# Side-chain replacements in a minibinder against GclR

The binder covers a broad surface of GclR, a regulatory protein from Pseudomonadota. Target strands offer backbone hydrogen bonds to the binder's first and last strands, while neighbouring helices present hydrophobic side chains.

Target sequence: MPCRKHPGGYSHEQCHETLVENLRYAVDKLASHGIKLVLEAINTKDIPGFFVNNTRQALNIIHDVNHPDFRYQYDIFHMQIMEGNIATTIKNNLNNIGHIQLADNPGRHEPGTGEINYPWLLNYIDQIGYQGWIGCEYVPSTTTTESLRWLKNETQF

Starting minibinder, 63 residues: MLKYEIKIYKEIYDAMSEEEKQELKDFFDENYPGEVFYKSDDGDAPYYIYPDGTIEDNRIVIV

Computed backbone of the complex, before any changes:
Amino acid sequence: MPCRKHPGGYSHEQCHETLVENLRYAVDKLASHGIKLVLEAINTKDIPGFFVNNTRQALNIIHDVNHPDFRYQYDIFHMQIMEGNIATTIKNNLNNIGHIQLADNPGRHEPGTGEINYPWLLNYIDQIGYQGWIGCEYVPSTTTTESLRWLKNETQF
Amino acid sequence: MLKYEIKIYKEIYDAMSEEEKQELKDFFDENYPGEVFYKSDDGDAPYYIYPDGTIEDNRIVIV
Repeated sequence: MPCRKHPGGYSHEQCHETLVENLRYAVDKLASHGIKLVLEAINTKDIPGFFVNNTRQALNIIHDVNHPDFRYQYDIFHMQIMEGNIATTIKNNLNNIGHIQLADNPGRHEPGTGEINYPWLLNYIDQIGYQGWIGCEYVPSTTTTESLRWLKNETQF
Repeated sequence: MLKYEIKIYKEIYDAMSEEEKQELKDFFDENYPGEVFYKSDDGDAPYYIYPDGTIEDNRIVIV
């Protein structure tokens, strides 16, 4: 991201406009090669000052870019930290979400190691008709293979 | 039915022993035949690495 918010730098509006301009260019280039682009909002506790850091901000950018191959990547780990209200946010914005990513919090380890009720949440995401992929991006708390056991019964562990 | 991509950080995968890699391959063969995923160190586009070692680009770029 070429424009990061900082106190002495560009205004929020200037950063937003620059980002939208750059994203329009990028998505047109990628789409001409059959590649989709997703925007991920990142928590500012781990990465202070990261510009796009909540769902409403990300969706504003997506609406301004206005391209069918440009969607929101909703990261459950990041948004649990920044805003919570996970299930409702996913449901209300389902048509703008092109990818969902998960890890548990605290620790960014596999589902079942933290405070997020993943069996319930994954069943809910399925029930509301999410058709995309769920990216499982975490640091295993044990071995990599053991950290994948939740997948055998992902709505019942 | 939900669809899962498993993203394994390259440095974690590269540090695994051959026995650990075989256990992982066996897990995927039993549950998700034909899919093993790596994420690059810098967090760019993930790659799909199949059990035969072939690599395909993910058709999604994350910003």

Structures and outcomes alike come from computer prediction, not from an assay. Each variant is compared with the parent sequence, the best design so far, and only beneficial replacements are carried forward.

## K3F

Q: On the binder's first strand, K3 lies against target W133 and hydrogen-bonds to the backbone of target Q131. What does phenylalanine do here?

A: Predicted binding is essentially unchanged. F3 loses the Q131 bond but keeps the W133 contact and backbone pairing with target I134, suggesting that the lost bond is dispensable.

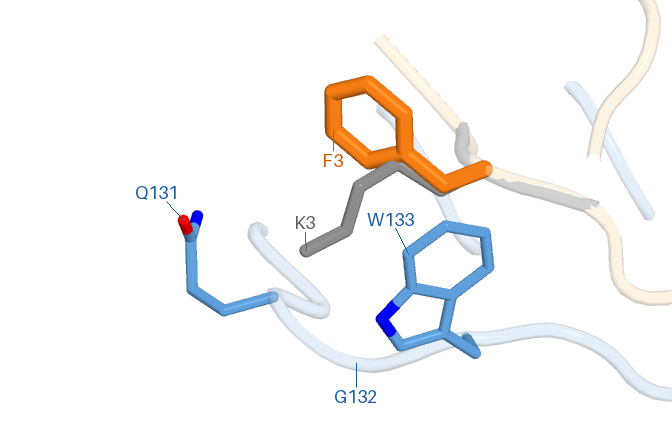
K3F beside target Q131 and W133, with the old side chain gray, the new one orange and target residues blue. Dashes in these pictures mark polar contacts in a single prediction; the discussion ignores those that don't recur across predictions.

## E35D

Q: Binder loop residue E35 only grazes target W133. Does a shorter acid matter?

A: The replacement is predicted to be neutral. D35 has no lasting target contact, and there is probably little to lose.

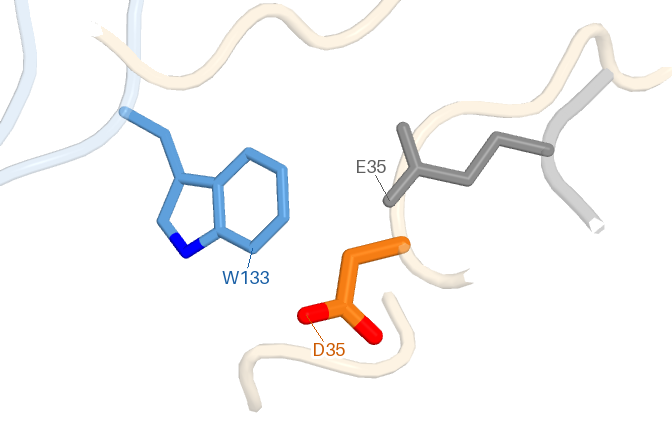
E35D near target W133, with the old binder overlaid on the new pose.

## L24H

Q: L24, in the binder's second helix, rests on target T144, and its backbone hydrogen-bonds to target T145. How does histidine fare?

A: Predicted affinity is lower. H24 merely brushes target T144, T145 and L148, and binder Y4 loses contact with target E154. The flat, more polar ring probably fits less snugly than leucine.

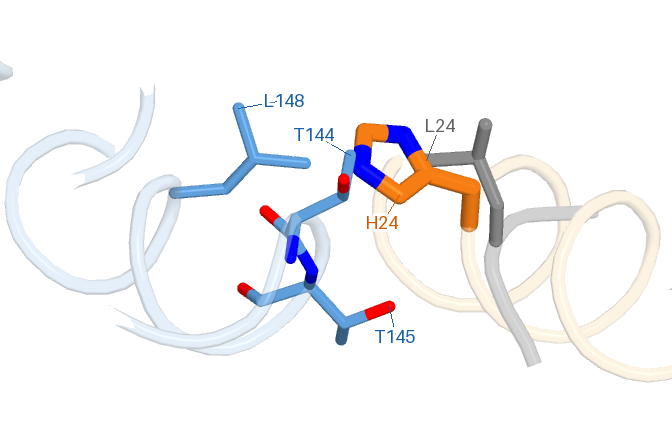
L24H with target T144, T145 and L148.

## Y32D

Q: Binder loop residue Y32 leans on target L151. What follows when it becomes aspartate?

A: Predicted binding stays about the same. D32 makes no steady contact, and binder Y4 loses its hydrogen bond to target E154. Binder F27 also leaves target K152, while binder E35 settles against target W133, perhaps compensating.

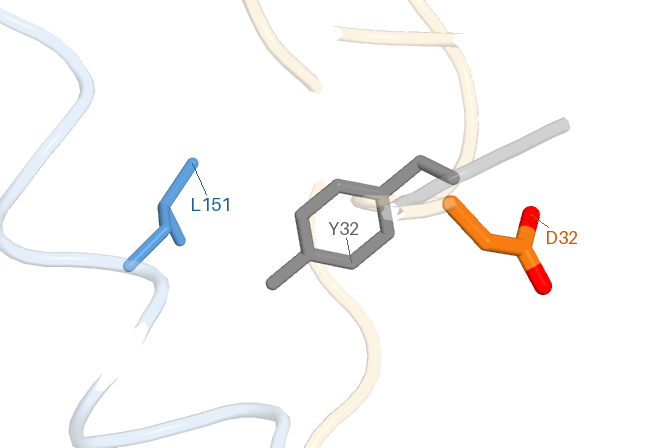
Y32D beside target L151.

## M16Y

Q: M16, in a binder loop, touches target T144. What is the effect of tyrosine?

A: The predicted effect is negative. Y16 still touches T144 and adds hydrogen bonds to its side chain and backbone, so the contacts do not explain the loss.

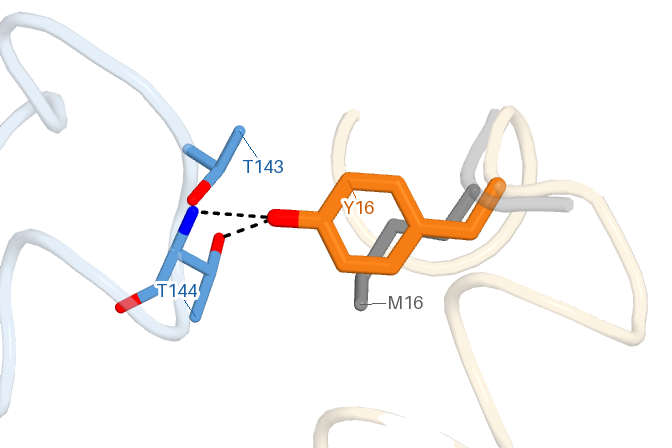
M16Y with target T143 and T144.

## Y4R

Q: On the binder's first strand, Y4 nestles among target I134, C136, W150 and L151, and both touches and hydrogen-bonds to target E154. What happens with arginine?

A: Predicted binding is greatly reduced. R4 retains only the L151 contact. A flexible, charged side chain is probably a poor substitute for an aromatic ring in this largely hydrophobic pocket.

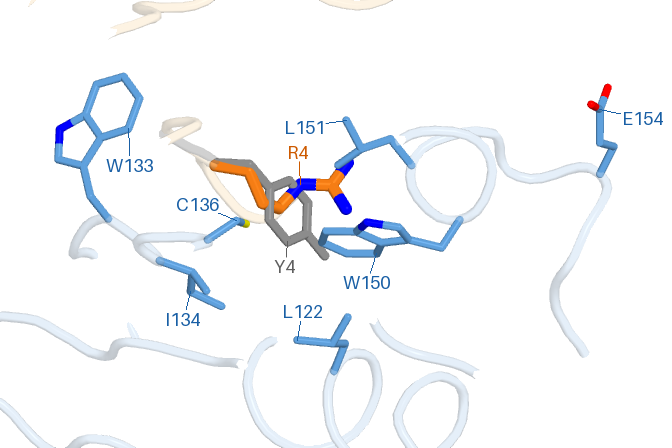
Y4R among target I134, C136, W150, L151 and E154.

## P51I

Q: P51, on the binder's third strand, has no lasting target contact. What does isoleucine do here?

A: Predicted affinity is higher, and P51I joins the parent sequence. I51 reaches target L151, plausibly extending the hydrophobic interface, and isoleucine generally suits strands better than proline.

Neighbouring contacts shift too. Binder Y32 gains hydrogen bonds to target T155 and the K152 backbone, while binder Y4 trades its contacts with target C136 and E154 for T155. Losing the E154 bond is again tolerated, suggesting that Y4 matters mainly for its packing.

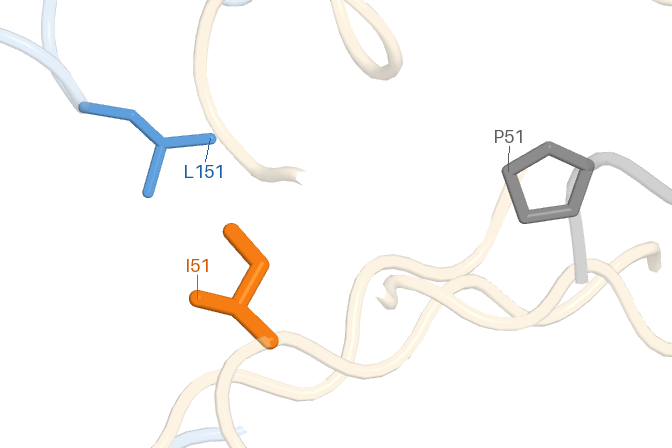
P51I beside target L151, with the old binder overlaid on the new pose.

## Y32F

Q: Binder Y32 now touches target T155 and hydrogen-bonds to it and to the backbone of target L151 and K152. What if phenylalanine removes the hydroxyl?

A: The predicted effect is neutral. F32 lies against L151 and T155, so nonpolar contact may offset the lost bonds. The earlier tolerance of aspartate also suggests an undemanding position.

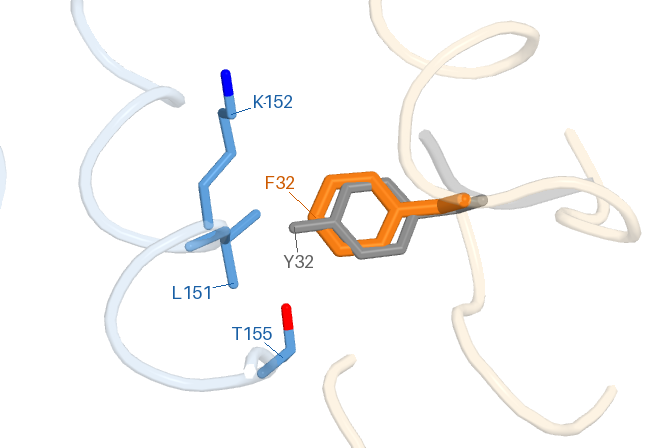
Y32F with target L151, K152 and T155.

## M16I

Q: Binder M16 still rests on target T144. How does branched isoleucine compare?

A: Predicted binding is about unchanged, although I16 only skims T144. Given the tyrosine result, this loop position may accept aliphatic side chains more readily than a bulky ring.

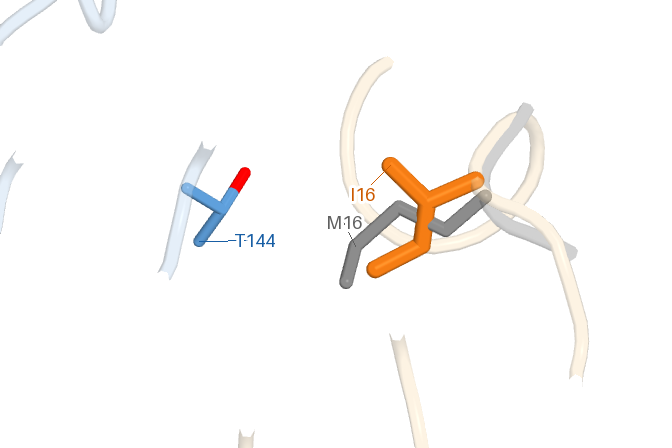
M16I beside target T144.

## V61M

Q: V61, on the binder's last strand, contacts target L30 and L37 and pairs with the backbone of target K36 and V38. What does methionine change?

A: Predicted affinity holds level. M61 preserves all these interactions, so either hydrophobic side chain seems adequate.

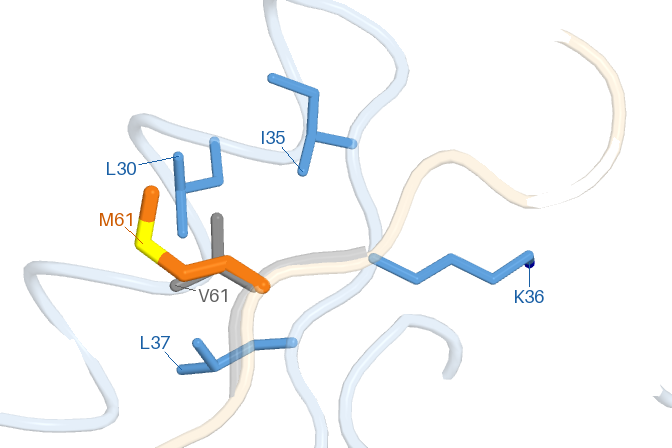
V61M among target L30, I35, K36 and L37.

## K3L

Q: Binder K3 still meets target W133 and bonds to the backbone of target Q131. How does leucine fare?

A: It is predicted to be neutral. Like phenylalanine, L3 gives up the Q131 bond while keeping W133 and backbone pairing with target I134. The positive charge appears unnecessary.

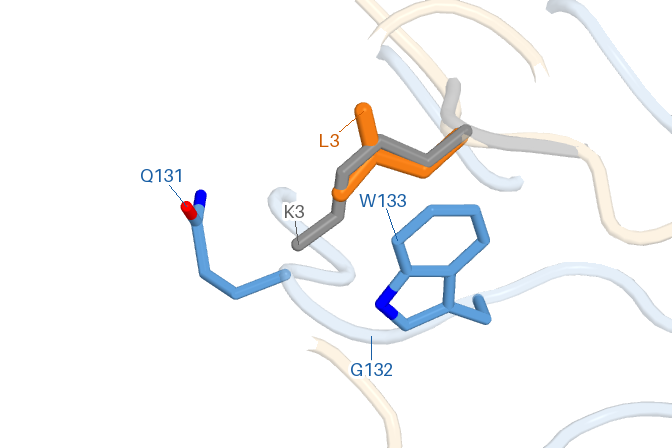
K3L with target Q131 and W133.

## N58L

Q: N58, in the loop before the binder's last strand, touches target W133. What happens with leucine?

A: There is no appreciable change in predicted binding. L58 instead contacts target I35 and pairs with the backbone of target K36. Binder R59 and I60 gain contacts while binder Y32 loses some, so the changes may cancel.

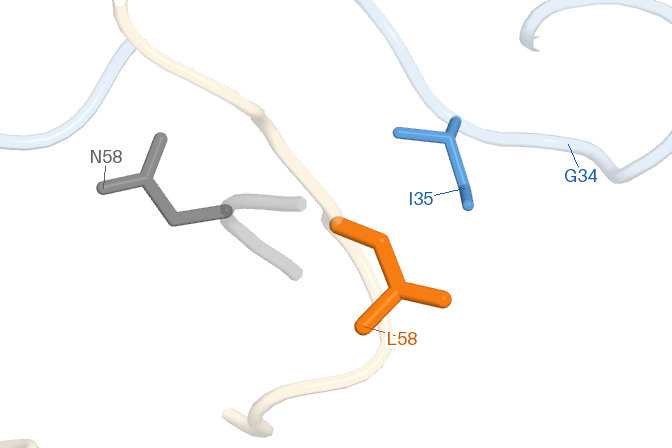
N58L near target G34 and I35, with the old binder overlaid on the new pose.

## N58Y

Q: And if binder N58, lying against target W133, becomes tyrosine?

A: This too is predicted to be neutral. Y58 takes over backbone pairing with target K36 from binder R59, which now bonds to target H99. The loop seems able to rearrange without net benefit.

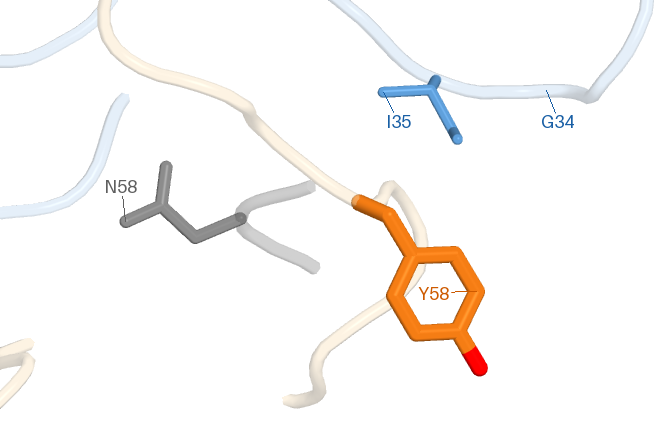
N58Y near target G34 and I35, with the old binder overlaid on the new pose.

## E23T

Q: In the binder's second helix, E23 touches target T145 and sits near the similarly charged target E146. What is the effect of uncharged threonine?

A: Predicted affinity is much the same. T23 keeps the T145 contact and removes the pairing of like charges. That repulsion may be weak, or contact shifts elsewhere may offset the relief.

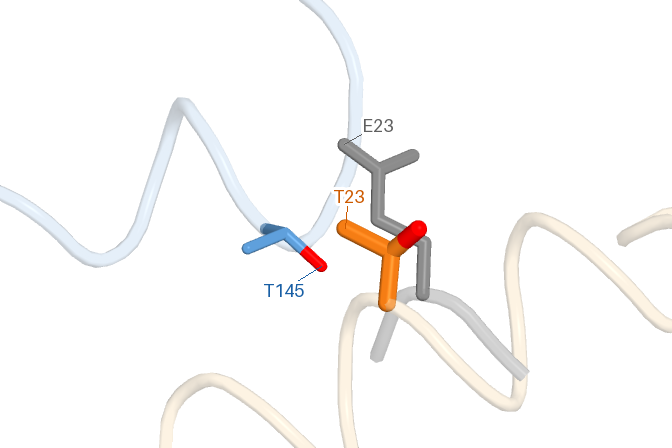
E23T beside target T145.

## P46F

Q: P46, on the binder's third strand, makes no steady contact with the target. How does phenylalanine compare?

A: Predicted binding is improved, and P46F enters the parent sequence alongside P51I. F46 lies against target E137, where binder Y9 gives up its packing. The ring may cover that surface better, or removing proline may favor the strand; this variant cannot separate the two.

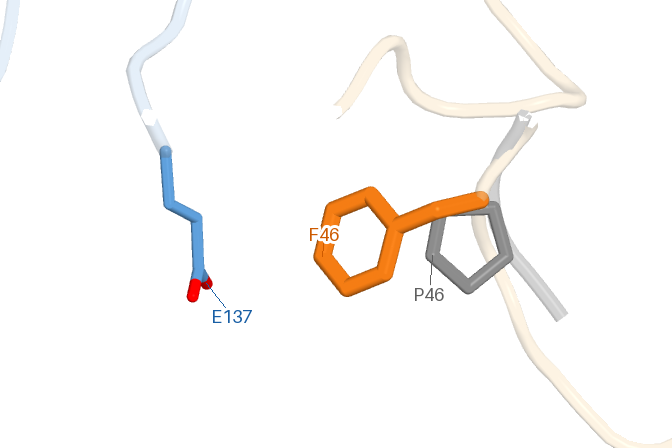
P46F beside target E137.

## I62T

Q: I62, on the binder's last strand, sits against target V38 and Q73. What follows with threonine?

A: The predicted effect is neutral. T62 keeps those contacts and adds a hydrogen bond to Q73, which perhaps only repays the cost of taking a hydroxyl out of water.

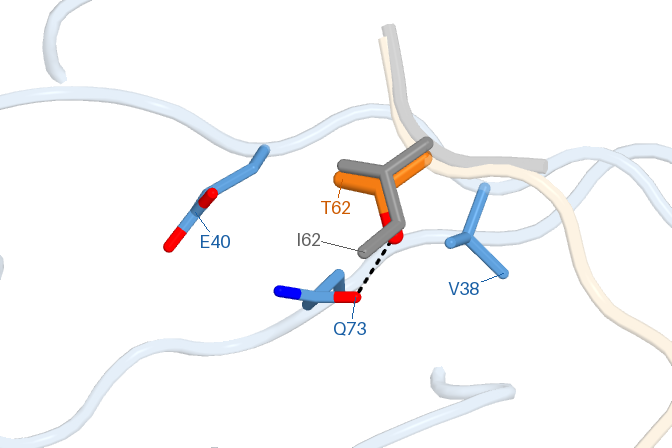
I62T with target V38, E40 and Q73.

## P46F+P51I

The best design of the series carries P46F+P51I, and its predicted affinity is far higher than that of the starting design. Its interface is modelled with confidence.

Final sequence: MLKYEIKIYKEIYDAMSEEEKQELKDFFDENYPGEVFYKSDDGDAFYYIYIDGTIEDNRIVIV

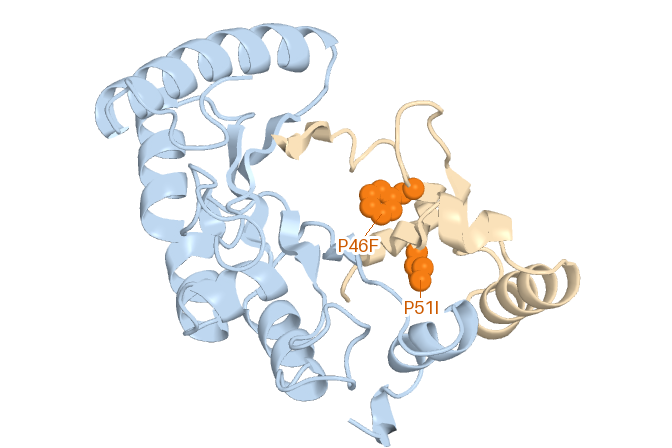
The final complex, with the target pale blue, the binder pale orange and binder F46 and I51 as orange spheres.

## What GclR wants from a binder

The predictions favor backbone pairing at both ends of the binder: K3, E5 and K7 with target I134 and C136, and R59, V61 and V63 with target K36, V38 and E40. Hydrophobic binder residues L2, I6, F27, F28 and V63 add packing, while binder E5, K7 and Y9 make polar contacts with target H99, Q101 and E137. These side chains are not varied here, so their individual importance is untested.

Among the tested binder positions, the predictions favor tyrosine at 4, against target I134, W150 and L151, and leucine at 24, against target T144. On the third strand they prefer hydrophobic side chains to proline, with phenylalanine at 46 reaching target E137 and isoleucine at 51 reaching target L151. Methionine or isoleucine serves at binder position 16, and valine or methionine at 61. Binder positions 3, 23, 32, 35, 58 and 62 tolerate the replacements tried.

The predictions argue against histidine at 24, tyrosine at 16 and, above all, arginine at 4. Across these variants, well-placed hydrophobic packing appears a better guide to predicted affinity than an extra side-chain hydrogen bond.